The binder covers an acidic patch on a glutaredoxin family protein from an Acidimicrobiia bacterium. This surface consists of a helix and nearby loops, where a phenylalanine and a tyrosine lie among aspartates.

Target sequence: MMVDRPYVELITKDNCPLCESGADTLRRATSKFKIDIREIDIFDDDDIYDAYSTRVPVVLAPNGSVIDEGKLSQAKLTPALLRLKVSG

Starting design, a 93-residue minibinder: NGLSEEEREERAKKRFAVAVKVLARYMKKAGDAEAVSDLQKVLSKVGDLKIKVLADLLLNVMKKYEKRLKKAFKKQGRSEVYEDILKNVKAMQ

A model of the two together, with the target as the first chain:
Amino acid sequence: MMVDRPYVELITKDNCPLCESGADTLRRATSKFKIDIREIDIFDDDDIYDAYSTRVPVVLAPNGSVIDEGKLSQAKLTPALLRLKVSG
Amino acid sequence: NGLSEEEREERAKKRFAVAVKVLARYMKKAGDAEAVSDLQKVLSKVGDLKIKVLADLLLNVMKKYEKRLKKAFKKQGRSEVYEDILKNVKAMQ
């Protein structure tokens, strides 16, 4: 059992239908595992904007590695979220 | 809407500052001290001016350095980032 609930970061932007559908996909996947979603807008930081603005939506693990991006899928999300739940 | 004109203005200025910093980053990579200086000057005015005025100032700077900006972003494989910034700044007018 983890000390705190695990989380993932969702890099997103306004007026982005793919980001909106991706957020829905991520919510469905994370609800199964009690994993928090921390949303980050690409305009929050210039490093984030430079790295991710054309790749959104991007799902990051707490260590900064990319779990999935673009058209998010349960197939990529679920195994990664399960690993996150087990190891933290 | 009308919930807070000041809050919307401040959010827009935060987003504006990010755009200017990214442009300056690419011109710095290109060694273009003149463009970096002009972009930093625009950034220094964020606290003093309304977003619509800031957007006009930035667009004038982007026009002045248009070819060199496009070249700098293209060299790094980031032409779409340049176009996205231009679109967002125009929307701030």

The binder's helix 1 lies along target residues F43 to D50, while its helix 4 meets the target's F43, Y49 and T54. All structures and outcomes here come from computed predictions, not from measurements. Each variant is made from and compared with the current lead, the best design so far, which is at first the starting design. Changes are always in the binder.

Q: What happens with K14Y and R15V, neighbours in helix 1?

A: Predicted binding is much weaker. In the lead, K14 rests against target D44, while R15 forms a salt bridge with target D41 and lies against F43. The variant cannot be placed reliably on the target. Removing positive charges beside an acidic loop is a plausible cause, though neither change can be singled out.

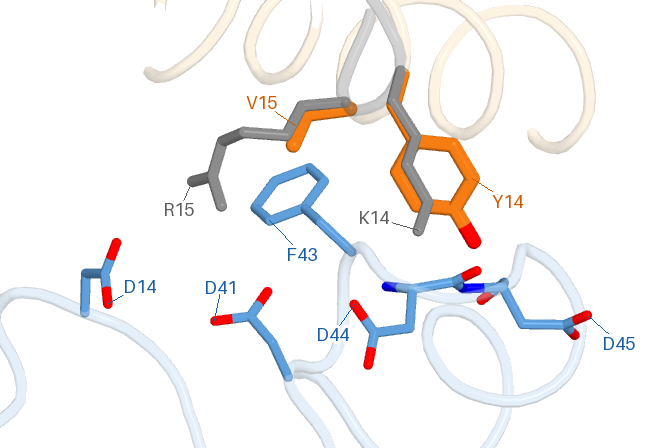
K14Y and R15V, laid onto the earlier pose near target D41, F43 and D44, with old side chains gray, new ones orange and target residues blue. Each close-up shows one of several predicted models, with close polar atoms joined by dashes; only those that persist from model to model count as bonds in the text.

Q: How does V22S, further along helix 1, compare?

A: It is a poorer predicted binder. V22 sits against target D46 and Y49, and with serine the binding arrangement becomes uncertain. A smaller, polar side chain probably cannot supply valine's nonpolar contact with the tyrosine ring.

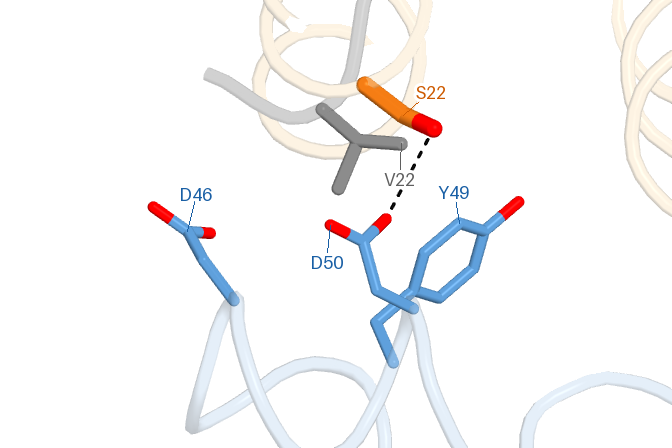
V22S with target D46, Y49 and D50.

Q: What do V81K and I85M do in helix 4?

A: Together they lower predicted affinity. Both original side chains touch target Y49, and the model gives no dependable position for their replacements. Exchanging compact, branched groups for a charged lysine and a flexible methionine may loosen the packing around that ring, but their effects are not separated.

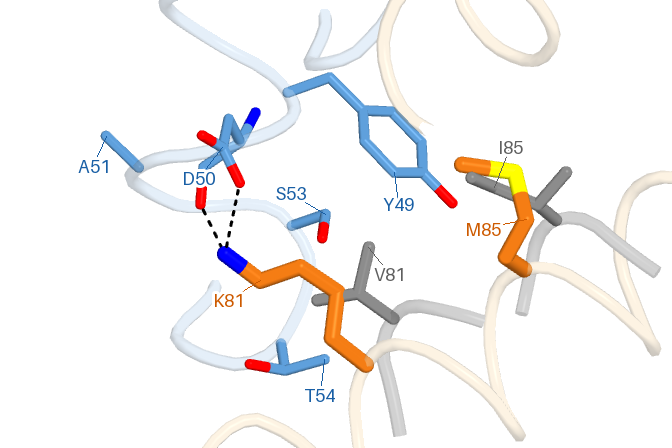
V81K and I85M with target Y49, D50, S53 and T54.

Q: What if R11K and K14R swap the basic residues early in helix 1?

A: The swap is predicted to be harmless, with no clear gain, so the lead stays. K11 keeps the salt bridge that R11 makes to target D14. R14 gives up the contact with target D44 and finds no lasting partner, while binder D84 gains a contact with target T54. Both positions remain positive, which may matter more than their exact shape.

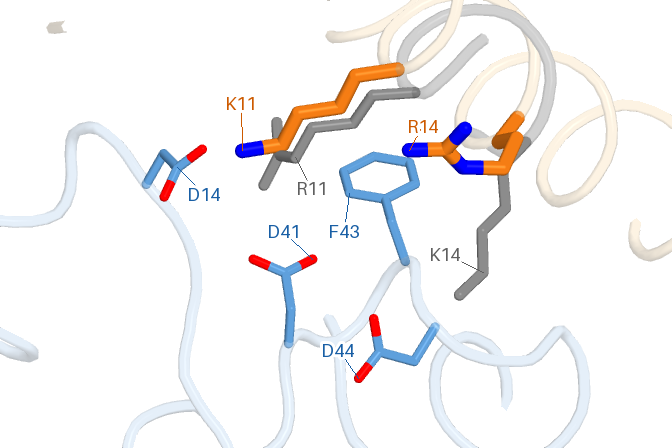
R11K and K14R with target D14, D41, F43 and D44.

Q: What is the effect of K14E alone?

A: Predicted binding is weaker. The lysine beside target D44 becomes a carboxylate, and the binder's placement is no longer clear. Repulsion from the acidic loop is the likely explanation.

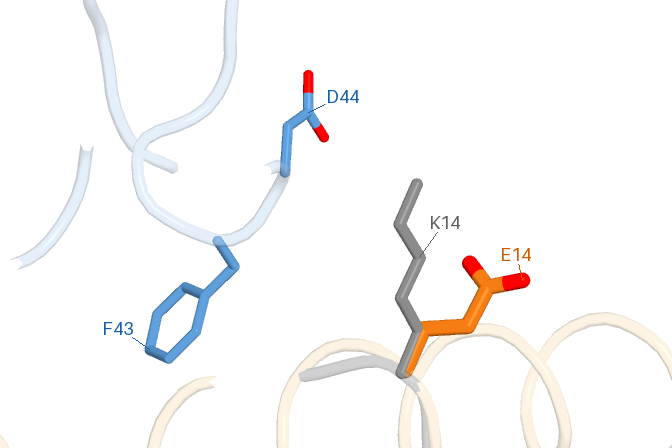
K14E with target F43 and D44.

Q: How does R78K in helix 4 fare?

A: It is predicted to be helpful, and this variant becomes the current lead. R78 only grazes target D50, whereas K78 forms a salt bridge with its side chain and a hydrogen bond to its backbone. The charge is unchanged, so the gain probably comes from geometry: lysine's compact ammonium group may fit where arginine's broad, flat tip does not.

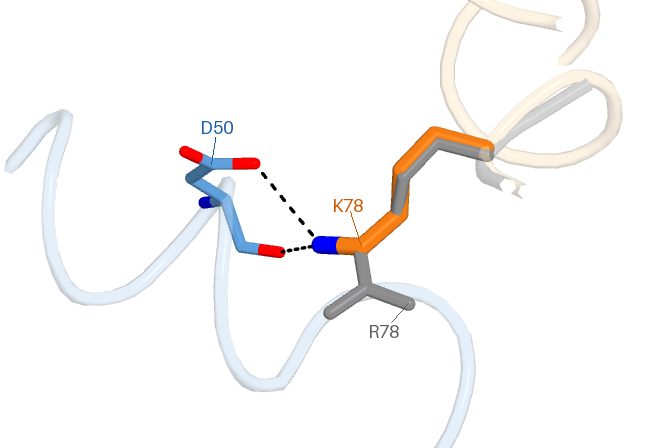
R78K with target D50.

Q: What follows from K78A?

A: Predicted affinity is much lower. Alanine can make neither the salt bridge nor the backbone hydrogen bond that K78 offers target D50, and no trustworthy complex emerges. This suggests that the lysine helps anchor helix 4.

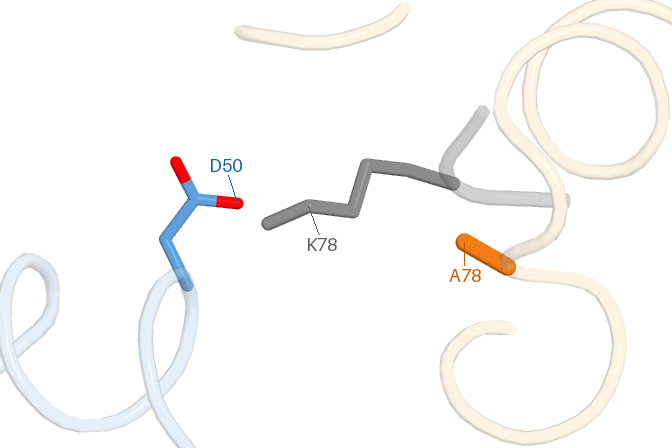
K78A with target D50.

Q: How do R15S and R25H, both in helix 1, affect the design?

A: They make it a far poorer predicted binder. In the lead, R15 contacts target D41 and F43, and R25 forms salt bridges with target D46, D47 and D50. Serine is short and histidine mostly neutral, so the variant, whose docking is unresolved, probably loses attraction at both ends of the patch. The share due to each change is unknown.

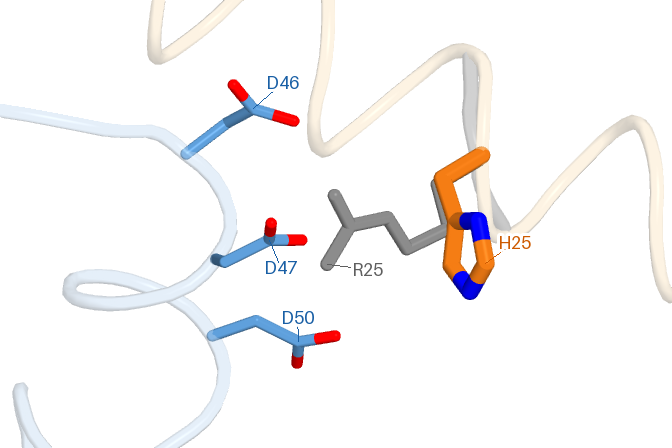
R25H, laid onto the earlier pose, with target D46, D47 and D50.

Q: What does K78M do?

A: It is predicted to be very harmful, and it leaves the binding mode in doubt. Methionine approaches lysine in length but has no charge and cannot donate a side-chain hydrogen bond to target D50. Read alongside K78A, this implies that the charged tip is what counts.

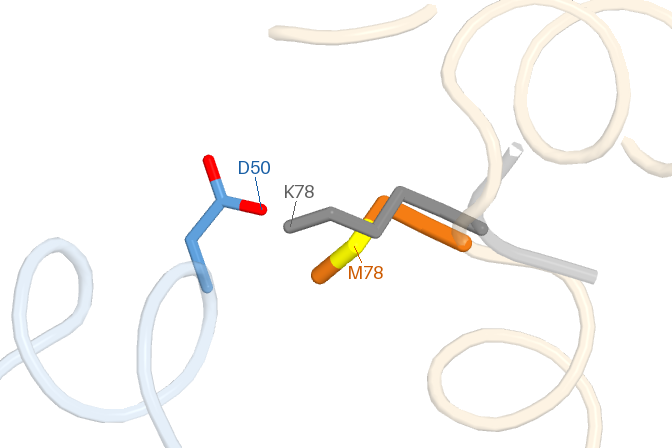
K78M, laid onto the earlier pose, with target D50.

Q: How does K14I compare with the current lead?

A: Predicted binding is far weaker. K14 only brushes target D44 in this lead, and I14 only brushes target F43, so the contacts do not explain the size of the loss. Since arginine is tolerated here and glutamate is not, longer-range attraction to the acidic surface may be involved.

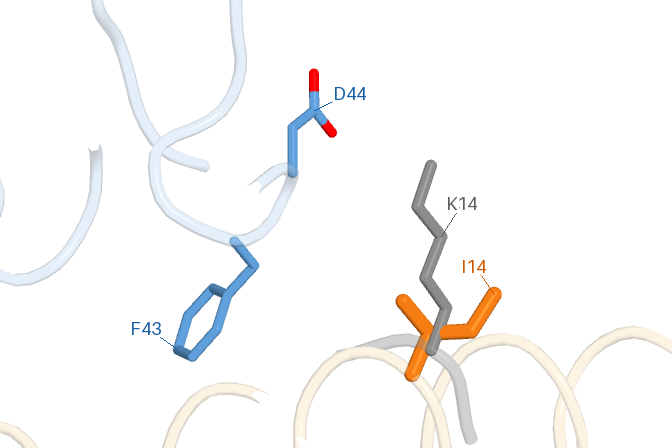
K14I with target F43 and D44.

Q: What happens with I85F in helix 4?

A: Predicted affinity is sharply lower. I85 nestles against target Y49, and with phenylalanine the model settles on no reliable arrangement. Both side chains are hydrophobic, so the likely trouble is shape, with a large, rigid ring in a space that suits isoleucine.

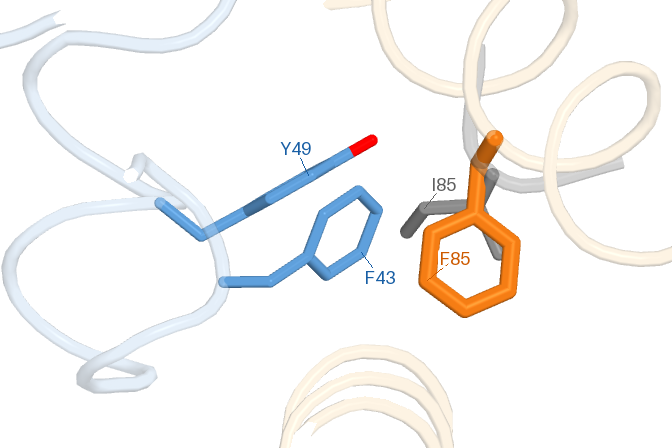
I85F with target F43 and Y49.

Q: What results from pairing K14Y with V18M?

A: The variant is a much poorer predicted binder, with no well-defined position on the target. In the lead, V18 is tucked among target F43, D45, D46 and Y49, where a longer methionine may not fit. K14Y also removes a charge that appears useful, so V18M cannot take the blame alone.

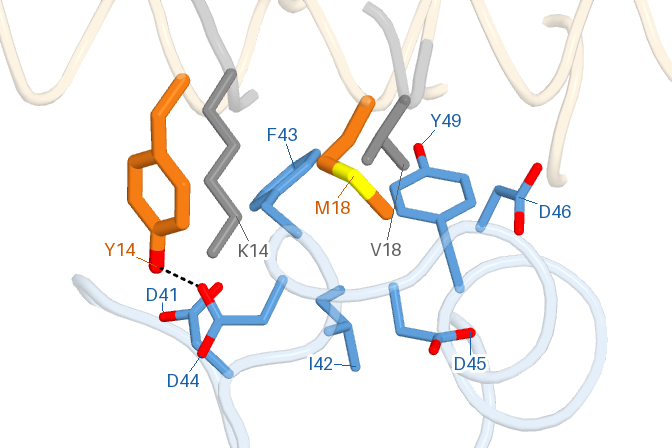
K14Y and V18M with target F43, D44, D45, D46 and Y49.

Q: How do R15K and Y26H in helix 1 fare?

A: Predicted binding is stronger, and both changes join K78 in the current lead. K15 stays against target F43 but lacks arginine's salt bridge to D41. H26, like the tyrosine before it, touches target D50 and hydrogen-bonds to it. Elsewhere, binder R11 loses its salt bridge to target D14, and binder V18 its contact with target D45. These losses do not account for the improvement, and neither change is tested alone.

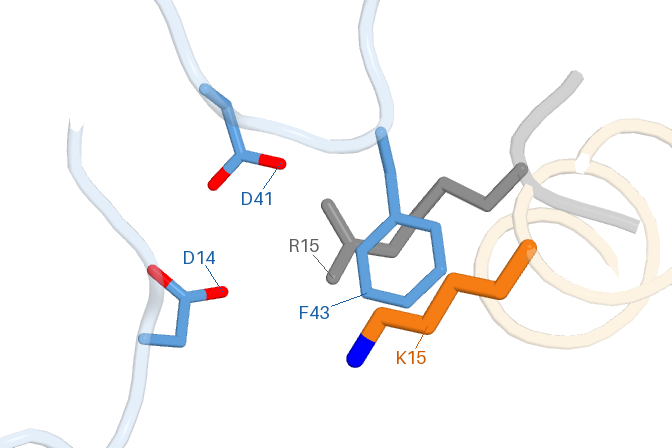
R15K with target D14, D41 and F43.

Q: What is the effect of V22I?

A: This change is predicted to be very harmful. V22 now lies against target D46 and D50, and with just one more carbon the binder can no longer be positioned with confidence. Given that serine also does poorly, the site seems closely matched to valine's size and nonpolar character.

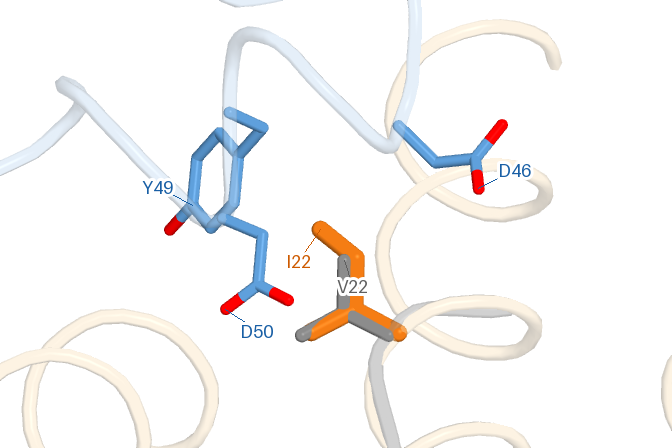
V22I, laid onto the earlier pose, with target D46, Y49 and D50.

Q: What does A19L do in helix 1?

A: Predicted affinity is much higher, making this variant the current lead. A19 has no consistent contact with the target, whereas L19 reaches target F43 and Y49. Binder V18 also regains its contact with target D45. Leucine probably fills a gap beside the aromatic rings, shielding nonpolar surface from water in an otherwise highly charged interface.

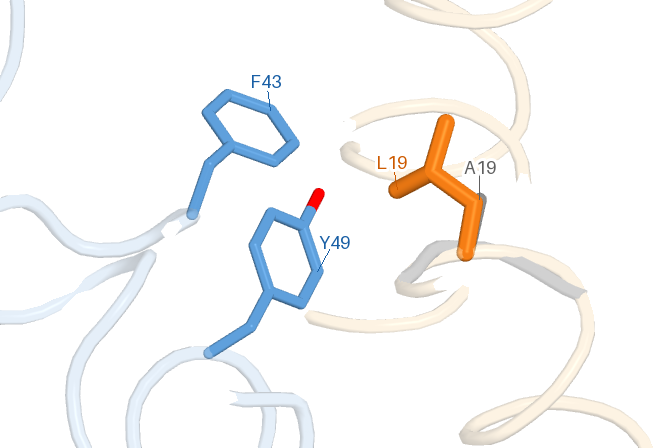
A19L with target F43 and Y49.

Q: How does R25K compare?

A: Predicted binding is about the same, and the lead keeps R25. Lysine retains the salt bridges to target D47 and D50 but not the one to D46. A long, positive side chain in this acidic cluster seems to be enough, even without every pairing that arginine makes.

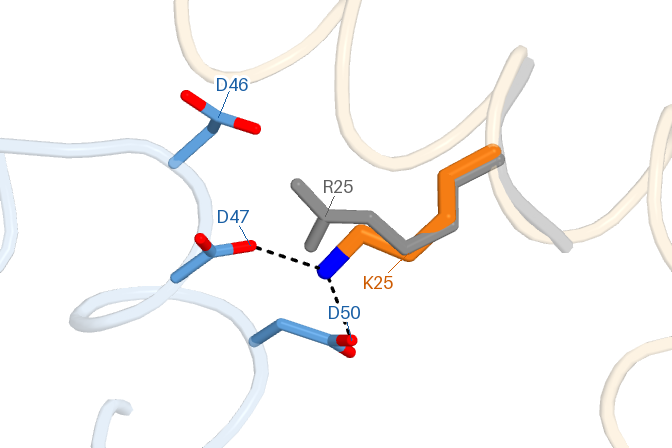
R25K with target D46, D47 and D50.

Q: What happens when V18H in helix 1 accompanies V81K in helix 4?

A: Predicted binding is much weaker, and the bound arrangement is uncertain. Histidine puts a bulkier, polar ring where V18 fits among target F43, D45, D46 and Y49. Lysine adds length and charge where V81 only skims target Y49, D50, S53 and T54. Either could disturb the fit.

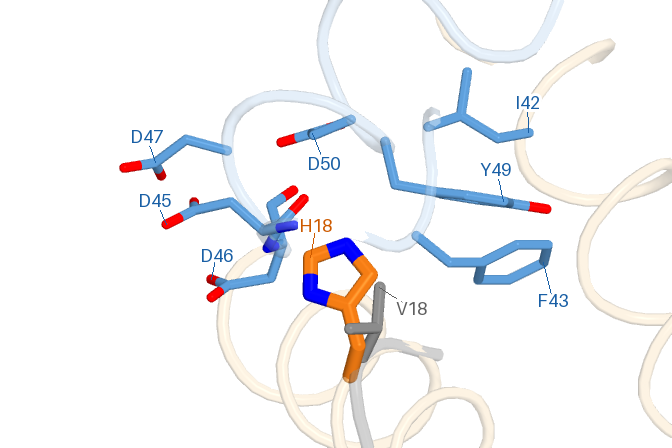
V18H, laid onto the earlier pose, with target F43, D45, D46 and Y49.

Q: What follows from R25G with N88I?

A: Predicted affinity is far lower, and the binder sits differently on the target. G25 loses arginine's salt bridges to target D46, D47 and D50. In helix 4, N88 hydrogen-bonds to target Y49 in the lead, while I88 leans on target F43 instead. Losing these polar links may let the binder shift, and glycine also tends to destabilize helices, but the changes cannot be judged separately.

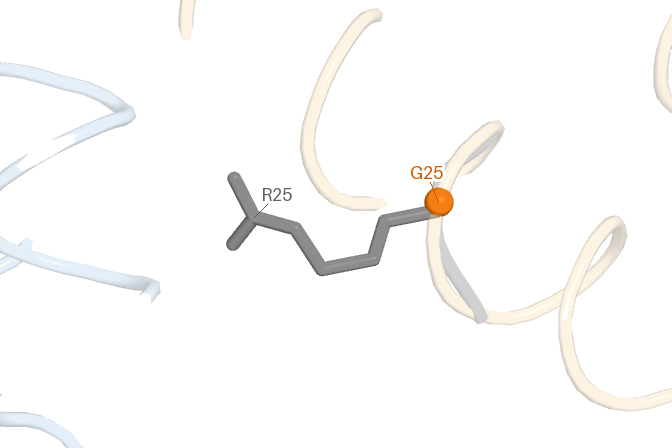
R25G, with the old binder laid onto the new pose and no target residue near enough to draw.

Q: How do V22Y and V81K fare together?

A: The pair gives a much poorer predicted binder. Y22 keeps valine's contacts with target D46 and D50, reaches Y49 and hydrogen-bonds to D50. K81 hydrogen-bonds to the backbone of target D50 and meets S53 and T54. However, binder K21 loses touch with target D46, and binder H26 loses both its packing and its hydrogen bond with target D50. The larger side chains may displace their neighbours, so new contacts need not mean a better interface.

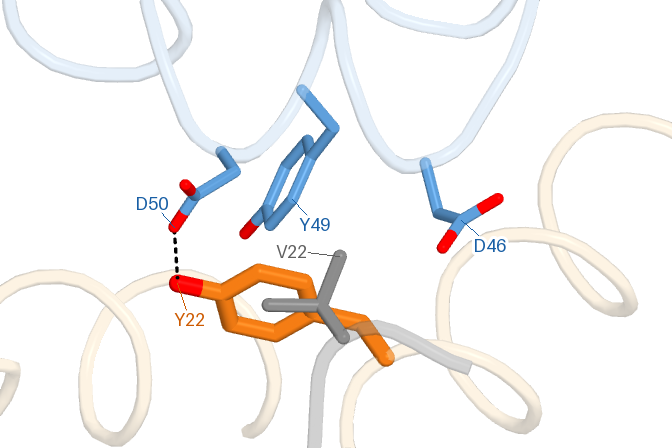
V22Y with target D46, Y49 and D50.

The best design overall is the A19L variant, which also carries R15K, Y26H and R78K. It is a far better predicted binder than the start, and its interface is modelled with confidence.

Final sequence: NGLSEEEREERAKKKFAVLVKVLARHMKKAGDAEAVSDLQKVLSKVGDLKIKVLADLLLNVMKKYEKRLKKAFKKQGKSEVYEDILKNVKAMQ

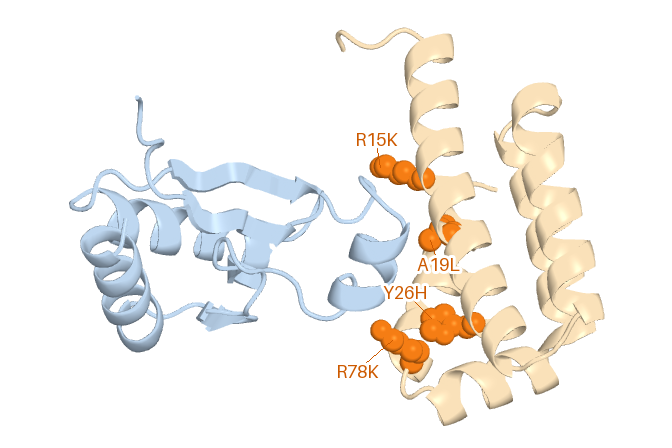
The final complex, with the target pale blue, the binder pale orange and the side chains that differ from the start as orange spheres.

The predictions favor a closely fitted hydrophobic centre over target F43 and Y49. Binder L19 gives the largest gain from a single change, and it shares this surface with V18 and I85. Beside them, position 22 does best as valine, since both serine and isoleucine lower predicted affinity.

Around that centre, the predictions favor positive charge facing the target's aspartates. This means lysine at binder position 78 for target D50, arginine or lysine at 25 for the cluster of target D46, D47 and D50, and a basic residue at 14, despite its slight direct contact. Binder K15, K21 and E80 rest against target F43, D46 and T54, respectively. Hydrogen bonds complete the rim, linking binder H26 to target D50, and binder D84 and N88 to target Y49.

The changes to avoid, by these predictions, are removing the positive charge at binder position 14 or 78 and adding bulk at 22 or 85. Uncharged residues at 15 and 25, larger ones at 18 and lysine at 81 also look unfavorable, though that evidence comes only from paired changes.